Engineer: The target is a DUF5615 domain-containing protein from Nocardioidaceae: MRFVLDQDVDAALVTTLVASGHEAWTVAAAGIPDAADDDVSVYAAAKDAVVVTHDIEFSARRRKNPHGRHVQLGCPEPDAVDLVGACIDELASAIEPFSDIFVYVSKDGIKTHLRWT

The starting design is a 71-residue minibinder: MKIKITFTLEVEDGKIKRIVLRASYGGPTIEVEALPDDISKEELPEELKKMLKSFRALVRFFIRRKEEREA

Co-folded model of the target and the binder:
């Protein structure tokens, strides 16, 4: 599965995702480090990639205007590698059935939100 | 170990408004929620299969991790 990491996500997560057999890169590596939130979502959709971000406001906009696959990390930025590393394969398996899904991941669990049509 | 699993179906004016699969097991929670705008009887079975597949993957993972740490 392909993942694009927003500016606020620890870049070390790239290594963790690749080690699990996925593709991952940062918005900086994509050449769009300063892209607006909607532009990141459009970029990710064009690459068949999941957006990964800590940003609450970005994630709130995504829920109101559902588009593609989005993961919000509900943890401090330094904790992202350990949090995602613990559940990479299961997270990917949960996302795979859907082209349009929102996932919230924290130490307190995982919540997914789907819109049908 | 006590695992509470709930299935919630909210219906309004003959339309499905919300479907939730939730698991709780002493702390962490797993939740799969759908907010369908409009769903036909023909589409419902396949969409539920996708939701259950996603839900099963997350629940199985959390149960496995808890057993490995506490076994």
């Amino acid at each position: 599965m392909r993942f694009v990491l927003d500016q606020d996500v620890d870049a070390a997560l790239v290594t963790t995702l690749v080690a699990s057999g996925h593709e991952a890169w940062t918005v900086a590596a994509a050449g769009i480090p300063d892209a607006a939130d909607d532009d990141v979502s459009v970029y990710a959709a064009a690459k068949d990639a999941v957006v990964v971000t800590h940003d609450i406001e970005f994630s709130a906009r995504r829920r109101k205007n559902p588009h593609g696959r989005h993961v919000q990390l509900g943890c401090p930025e330094p904790d992202a590698v350990d949090l995602v590393g613990a559940c990479i394969d299961e997270l990917a398996s949960a996302i795979e059935p859907f082209s349009d899904i929102f996932v919230y991941v924290s130490k307190d669990g995982i919540k997914t939100h789907l819109r049908w049509t | 170990m006590k695992i509470k699993i709930t299935f919630t179906l909210e219906v309004e004016d003959g339309k499905i408004k919300r479907i939730v699969l939730r698991a709780s097991y002493g702390g962490p929670t797993i939740e799969v929620e759908a907010l369908p705008d409009d769903i036909s009887k023909e589409e419902l079975p396949e969409e539920l299969k996708k939701m259950l597949k996603s839900f099963r993957a997350l629940v199985r993972f959390f149960i496995r991790r808890k057993e490995e740490r506490e076994a």

How does it sit?

Analyst: The structures and their effects on binding are all computed estimates, untested by experiment. The binder's third strand pairs backbone to backbone with target residues D108 to L114. Its helix lies against the target's helix and following loop, from A86 to F98, and several binder side chains gather around the target's W116. Every residue numbered 86 or higher belongs to the target.

Engineer: Is the I19Q mutant better, worse or the same at binding as the starting design, our incumbent?

Analyst: Worse, by prediction. I19, on the binder's second strand, rests against target W116, and the mutant has no reliable modeled placement. Polar glutamine may be a poor partner for that aromatic ring.

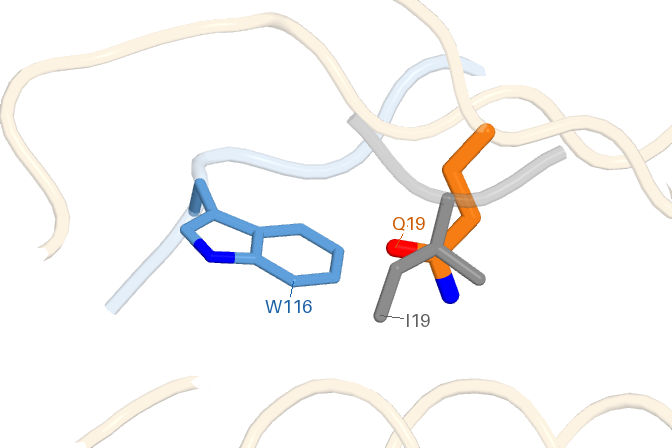
I19Q beside target W116, with the old side chain gray, the new one orange and target residues blue. Each close-up shows one of several predicted models, with close polar atoms joined by dashes; the text goes by what most predictions agree on, which may be fewer bonds.

Engineer: Characterize the binding outcome of K53L with F61K.

Analyst: Predicted binding is impaired. On the binder's helix, K53 meets target P97, while F61 covers A86, C87 and E90. The mutant's position is uncertain. Trading an aromatic ring for a charge could spoil the packing, but the mutations are not separated.

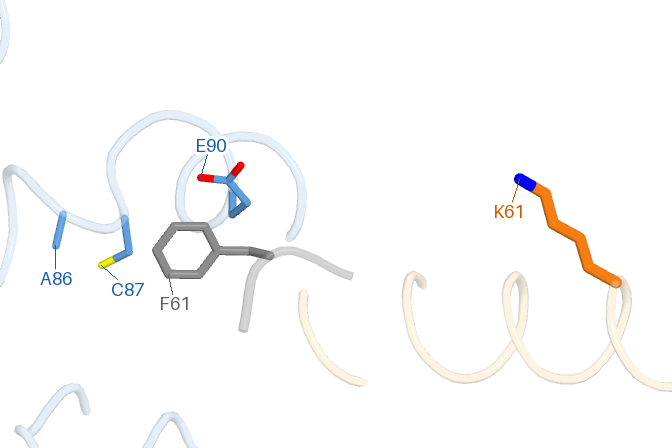
F61K laid onto the incumbent's pose, with target A86, C87 and E90.

Engineer: Give me a call on T29I with D37P: keep, cut or indifferent?

Analyst: Cut; modeled binding worsens. Binder T29 makes backbone hydrogen bonds with target D108 and I110, and loop residue D37 grazes W116 and T117. No dependable complex emerges for the mutant. Proline might constrain the loop awkwardly, though either mutation could be responsible.

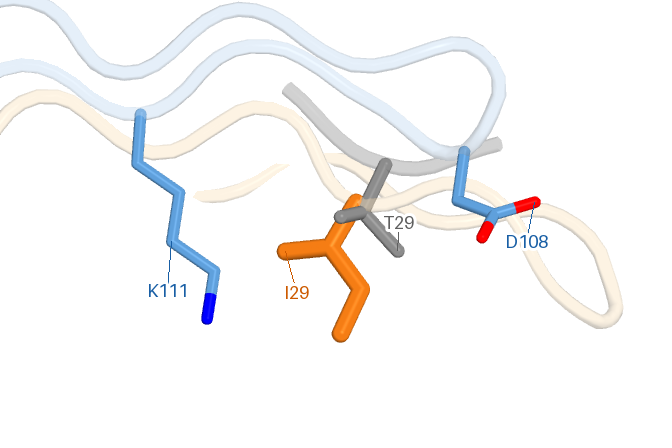
T29I with target D108 and K111.

Engineer: Is the P28M mutant worse at binding than the incumbent?

Analyst: No, it is predicted to be better and becomes the incumbent. P28, on the pairing strand, only skims target K107, D108 and G109. Methionine settles against D108, although binder F61 loses touch with A86. The longer reach may help, as may freeing the strand from proline's restricted geometry.

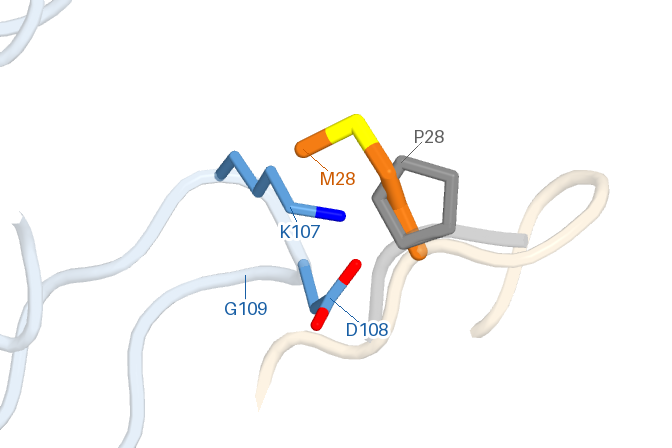
P28M with target K107, D108 and G109.

Engineer: Is D37G with E47I worth synthesizing if I want tighter binding?

Analyst: Probably not; computed binding is about level, so the incumbent stays. Binder D37 has a backbone hydrogen bond to target W116, and helix residue E47 both touches and hydrogen-bonds to that tryptophan. Neither replacement holds a consistent contact, which suggests those interactions are dispensable here.

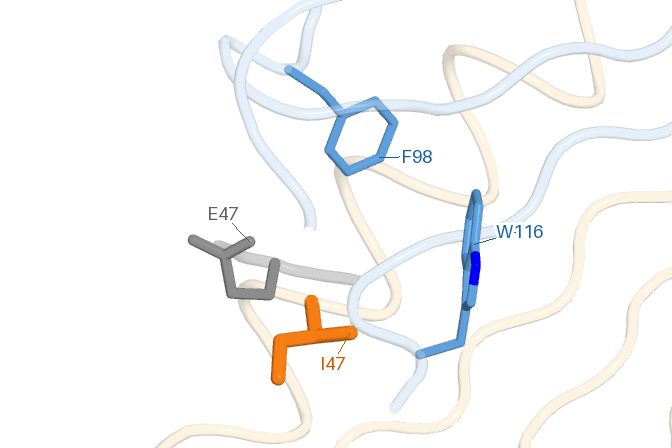
E47I with target F98 and W116.

Engineer: Is L58V expected to enhance or reduce affinity?

Analyst: It is expected to reduce it sharply. L58 reaches from the binder's helix to target A94 and I110, bridging the target's helix and strand. With valine, the binder cannot be placed reliably. Being shorter and less suited to helices, valine probably fits this space poorly.

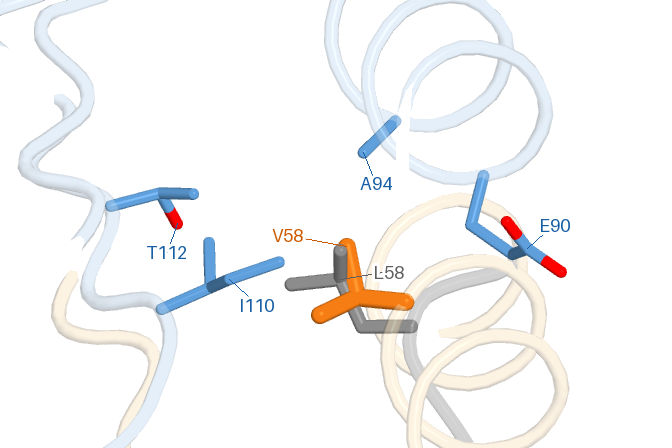
L58V laid onto the incumbent's pose, with target E90, A94, I110 and T112.

Engineer: Is E47I with F61Y better, worse or the same?

Analyst: Better in the prediction, and both carry forward. Binder I47 lies against target W116 without glutamate's hydrogen bond. Y61 keeps phenylalanine's contacts with C87, E90 and I110 and regains A86. Broader aromatic coverage is a plausible reason, but neither mutation appears alone, so the credit stays with the pair.

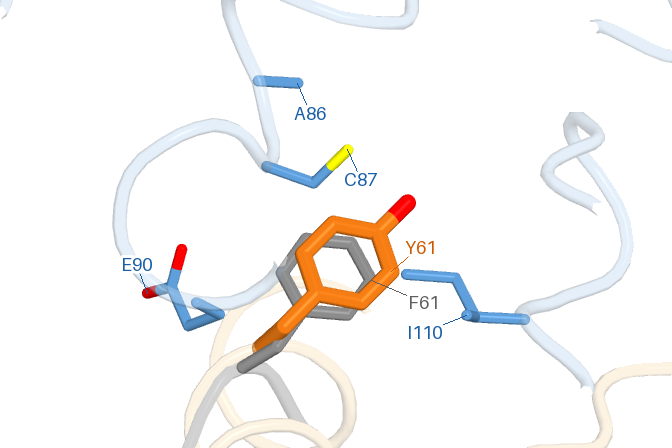
F61Y with target A86, C87, E90 and I110.

Engineer: How would you characterize E31K with P36V?

Analyst: Predicted binding is essentially unchanged, and neither is kept. Binder K31 retains the strand pairing with target I110 and T112 and the contact with K111, dropping an additional hydrogen bond to T112. V36 touches W116 as proline does, and binder L35 gains a backbone bond to W116. The preserved pairing may explain why a charge reversal is tolerated.

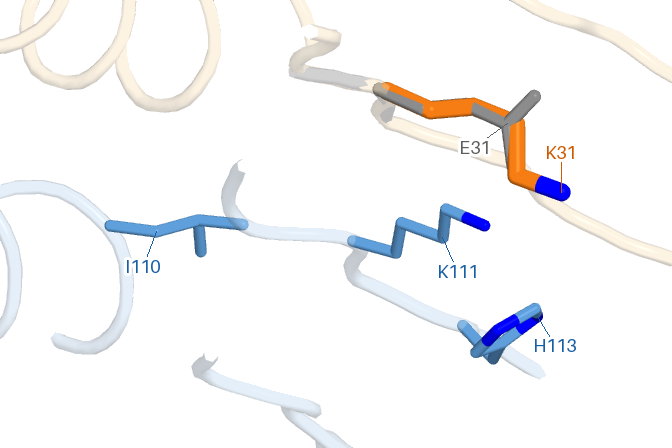
E31K with target I110, K111 and H113.

Engineer: Keep, cut or indifferent on S54F?

Analyst: Cut; computed binding is far worse. Binder S54 sits against target A94 and hydrogen-bonds to its backbone. Phenylalanine gives up that bond while reaching F98, I101, V103 and T112. Elsewhere, binder E31 loses a bond to T112, A34 leaves L114 and K50 leaves P97. The ring seems to act as a wedge, disturbing the surrounding fit despite its added contacts.

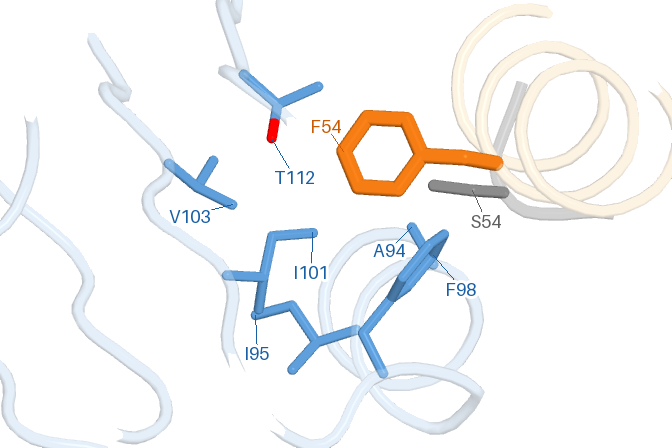
S54F with target A94, I95, F98, I101, V103 and T112.

Engineer: Does E33D bind worse than the incumbent?

Analyst: No, it is modeled as roughly equivalent, and the incumbent stands. The shorter aspartate loses the hydrogen bond to target H113 but keeps the backbone pairing with T112 and L114. The H113 bond apparently contributes little.

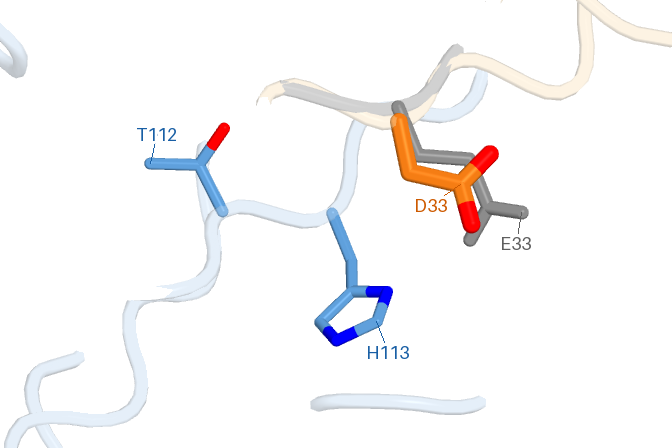
E33D with target T112 and H113.

Engineer: Is I30V worth making for tighter binding?

Analyst: Likely yes; predicted binding improves, making this the incumbent. Both isoleucine and valine at this strand position only brush target I110, so the contacts do not explain the gain.

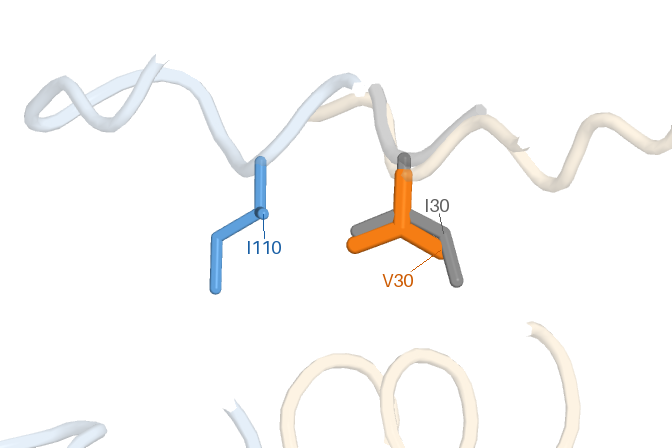
I30V with target I110.

Engineer: Should T29V with K53H raise or lower affinity?

Analyst: It is expected to raise it, and both are adopted. Binder V29 preserves threonine's backbone bonds to target D108 and I110 and its contact with K111. H53 stays against P97, exchanging lysine's salt bridge with E96 for a hydrogen bond to the backbone of S93. That bond or valine's suitability for strands could help; their shares are unknown.

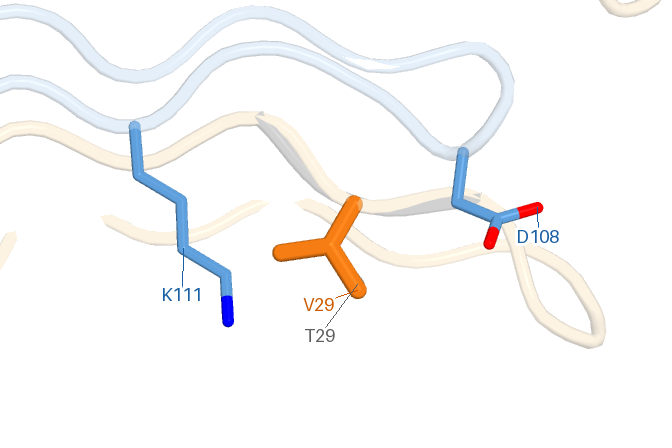
T29V with target D108 and K111.

Engineer: Is A57Q with R64M better, worse or the same as the incumbent?

Analyst: Much worse, by prediction. Binder R64 forms a salt bridge with target E90 and a hydrogen bond to the backbone of A86; methionine makes neither and hardly reaches E90. Q57 touches E90 and S93 as alanine does, while binder V29 loses K111. Losing arginine's polar contacts is a plausible cause, though extra bulk at 57 may also matter.

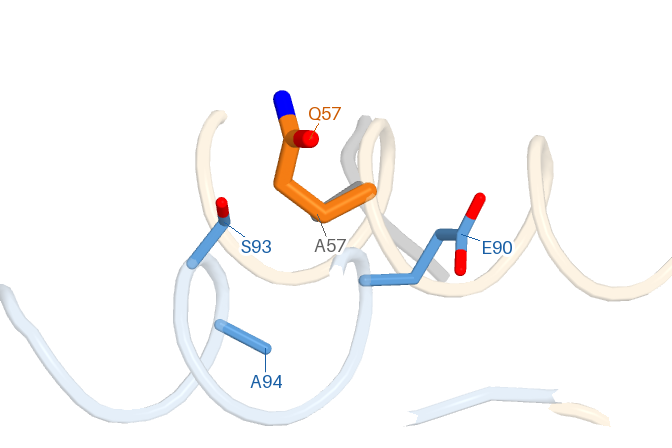
A57Q with target E90, S93 and A94.

Engineer: Describe the binding outcome of L35F.

Analyst: Modeled binding is about the same, so leucine stays. Both residues pair with target L114 through the backbone. Phenylalanine also leans on R115, but that added contact appears to bring no net benefit.

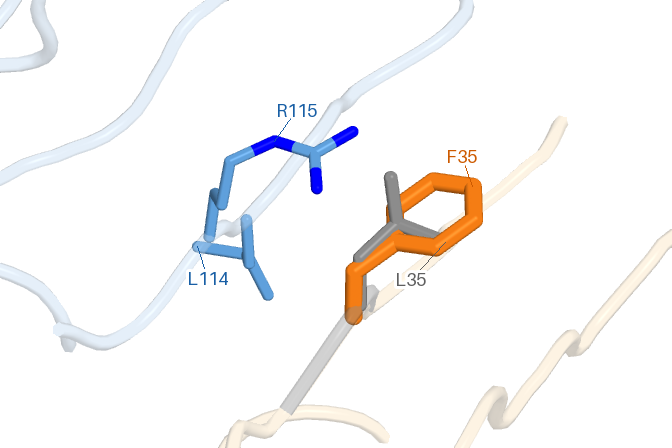
L35F with target L114 and R115.

Engineer: What is your call on A34I?

Analyst: Indifferent; predicted binding is flat, and alanine remains. Isoleucine keeps the contact with target L114 and adds F98. Binder L35 and D37 gain backbone bonds to W116, while P36 comes away from it. There seems to be room here, with gains and losses perhaps canceling.

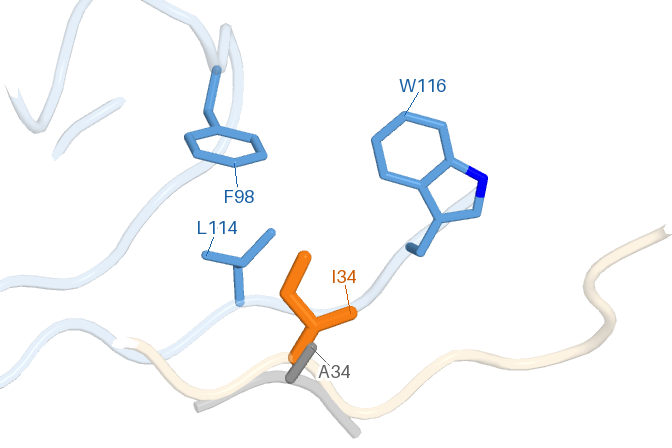
A34I with target F98, L114 and W116.

Engineer: Is the mutant with I47Y and L58F a worse binder than the incumbent?

Analyst: Yes, it is predicted to be far worse. Binder Y47 adds target F98 to its W116 contact, and F58 adds L91 to A94 and I110. Binder I19, M28 and V32 gain contacts too, but V29 loses K111 and A57 loses S93. The larger rings may force a less favorable seating, though neither can be blamed alone.

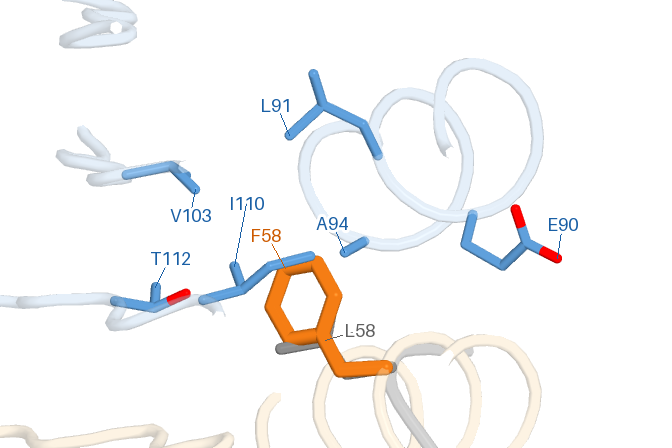
L58F with target E90, L91, A94, V103, I110 and T112.

Engineer: Would E33M be worth synthesizing for affinity?

Analyst: Probably not; computed binding hardly moves, so it is set aside. Methionine keeps the backbone pairing with target T112 and L114 and replaces the hydrogen bond to H113 with packing. Binder P36 loses W116. Position 33 again seems to work mainly through its backbone.

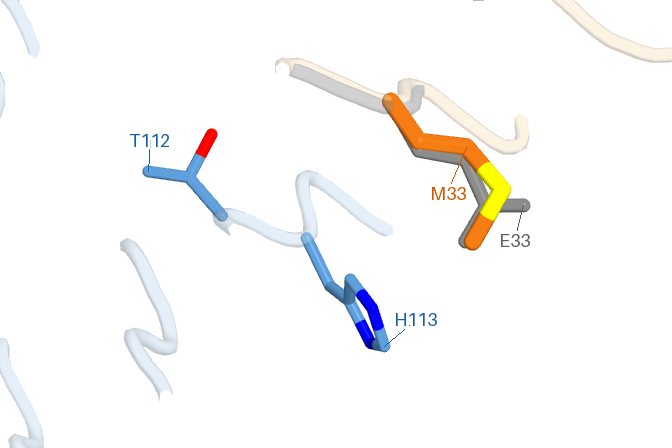
E33M with target T112 and H113.

Engineer: Is E33D with R65V expected to be affinity-enhancing or affinity-reducing?

Analyst: Expected to be reducing. Binder D33 again keeps its strand pairing and loses target H113. R65, on the binder's helix, hydrogen-bonds to the backbone of K107, whereas valine makes no lasting contact. Since E33D alone is neutral in an earlier incumbent, losing arginine's long polar reach is the likelier cause.

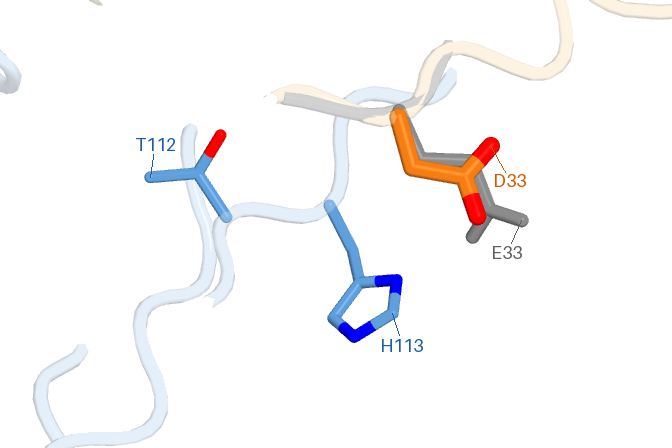
E33D beside target T112 and H113.

Engineer: Does P36A come out better, worse or the same?

Analyst: Better, as modeled, and it becomes the incumbent. Alanine keeps proline's contact with target W116. Around it, binder L35 gains a backbone bond to W116, E43 hydrogen-bonds to W116 and D37 forms a salt bridge with R115. Removing proline may let the strand's end settle. However, P36V with E31K also gains the L35 bond and is neutral, so alanine's small size may matter too.

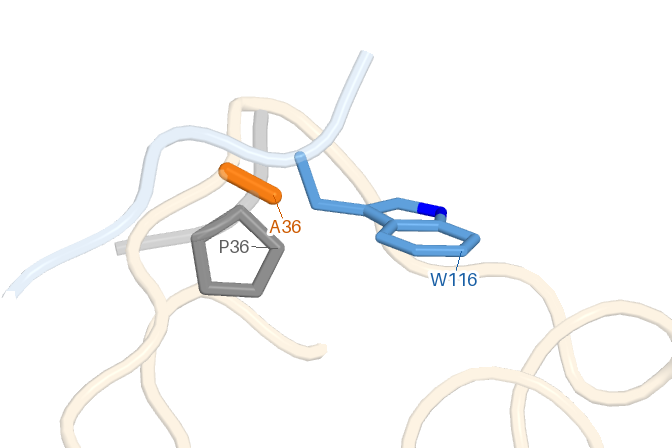
P36A with target W116.

Engineer: Which design is best overall?

Analyst: This incumbent, which is predicted to bind far better than the start. Its sequence is: MKIKITFTLEVEDGKIKRIVLRASYGGMVVEVEALADDISKEELPEILKKMLHSFRALVRYFIRRKEEREA

It carries P28M, T29V, I30V, P36A, E47I, K53H and F61Y.

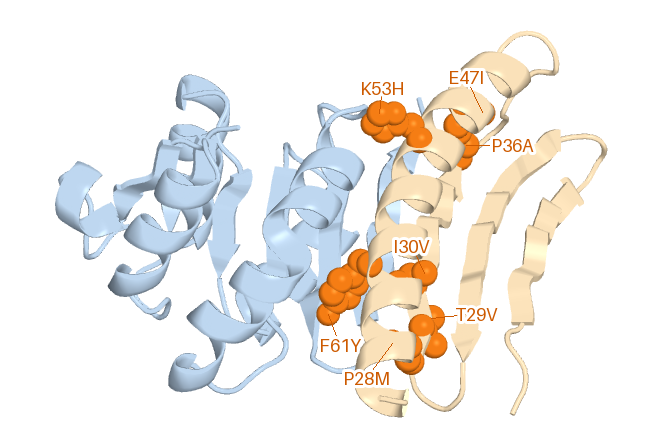
The whole final complex, with the target pale blue, the binder pale orange and side chains that differ from the start as orange spheres.

Engineer: What does this target want from a binder?

Analyst: The predictions favor a strand whose backbone, at binder positions 29, 31, 33 and 35, pairs along target D108 to W116. Side chains at 31 and 33 to 35 tolerate the replacements tried. Methionine at 28 and alanine at 36 are favored over proline, and valine at 30 over isoleucine. Target W116 is surrounded by binder A36, E46, I47 and K50, with a hydrogen bond from E43.

On the binder's helix, the models favor a small hydrogen-bonding serine at 54 against target A94, leucine at 58 between A94 and I110, and an aromatic ring at 61 over A86, C87 and E90. They also favor retaining arginine at 64, opposite target E90, and at 65. The support for those arginines, and for V29, I47, H53 and Y61, comes from paired mutations and is less certain.

The predictions argue against glutamine at 19, a bulky ring at 54 and a shorter side chain at 58. More tentatively, they disfavor proline at 37, lysine at 61 and enlarging 47 and 58 together. Fit appears to matter most where the two helices meet, since bulkier side chains there can touch more of the target and still lower predicted affinity.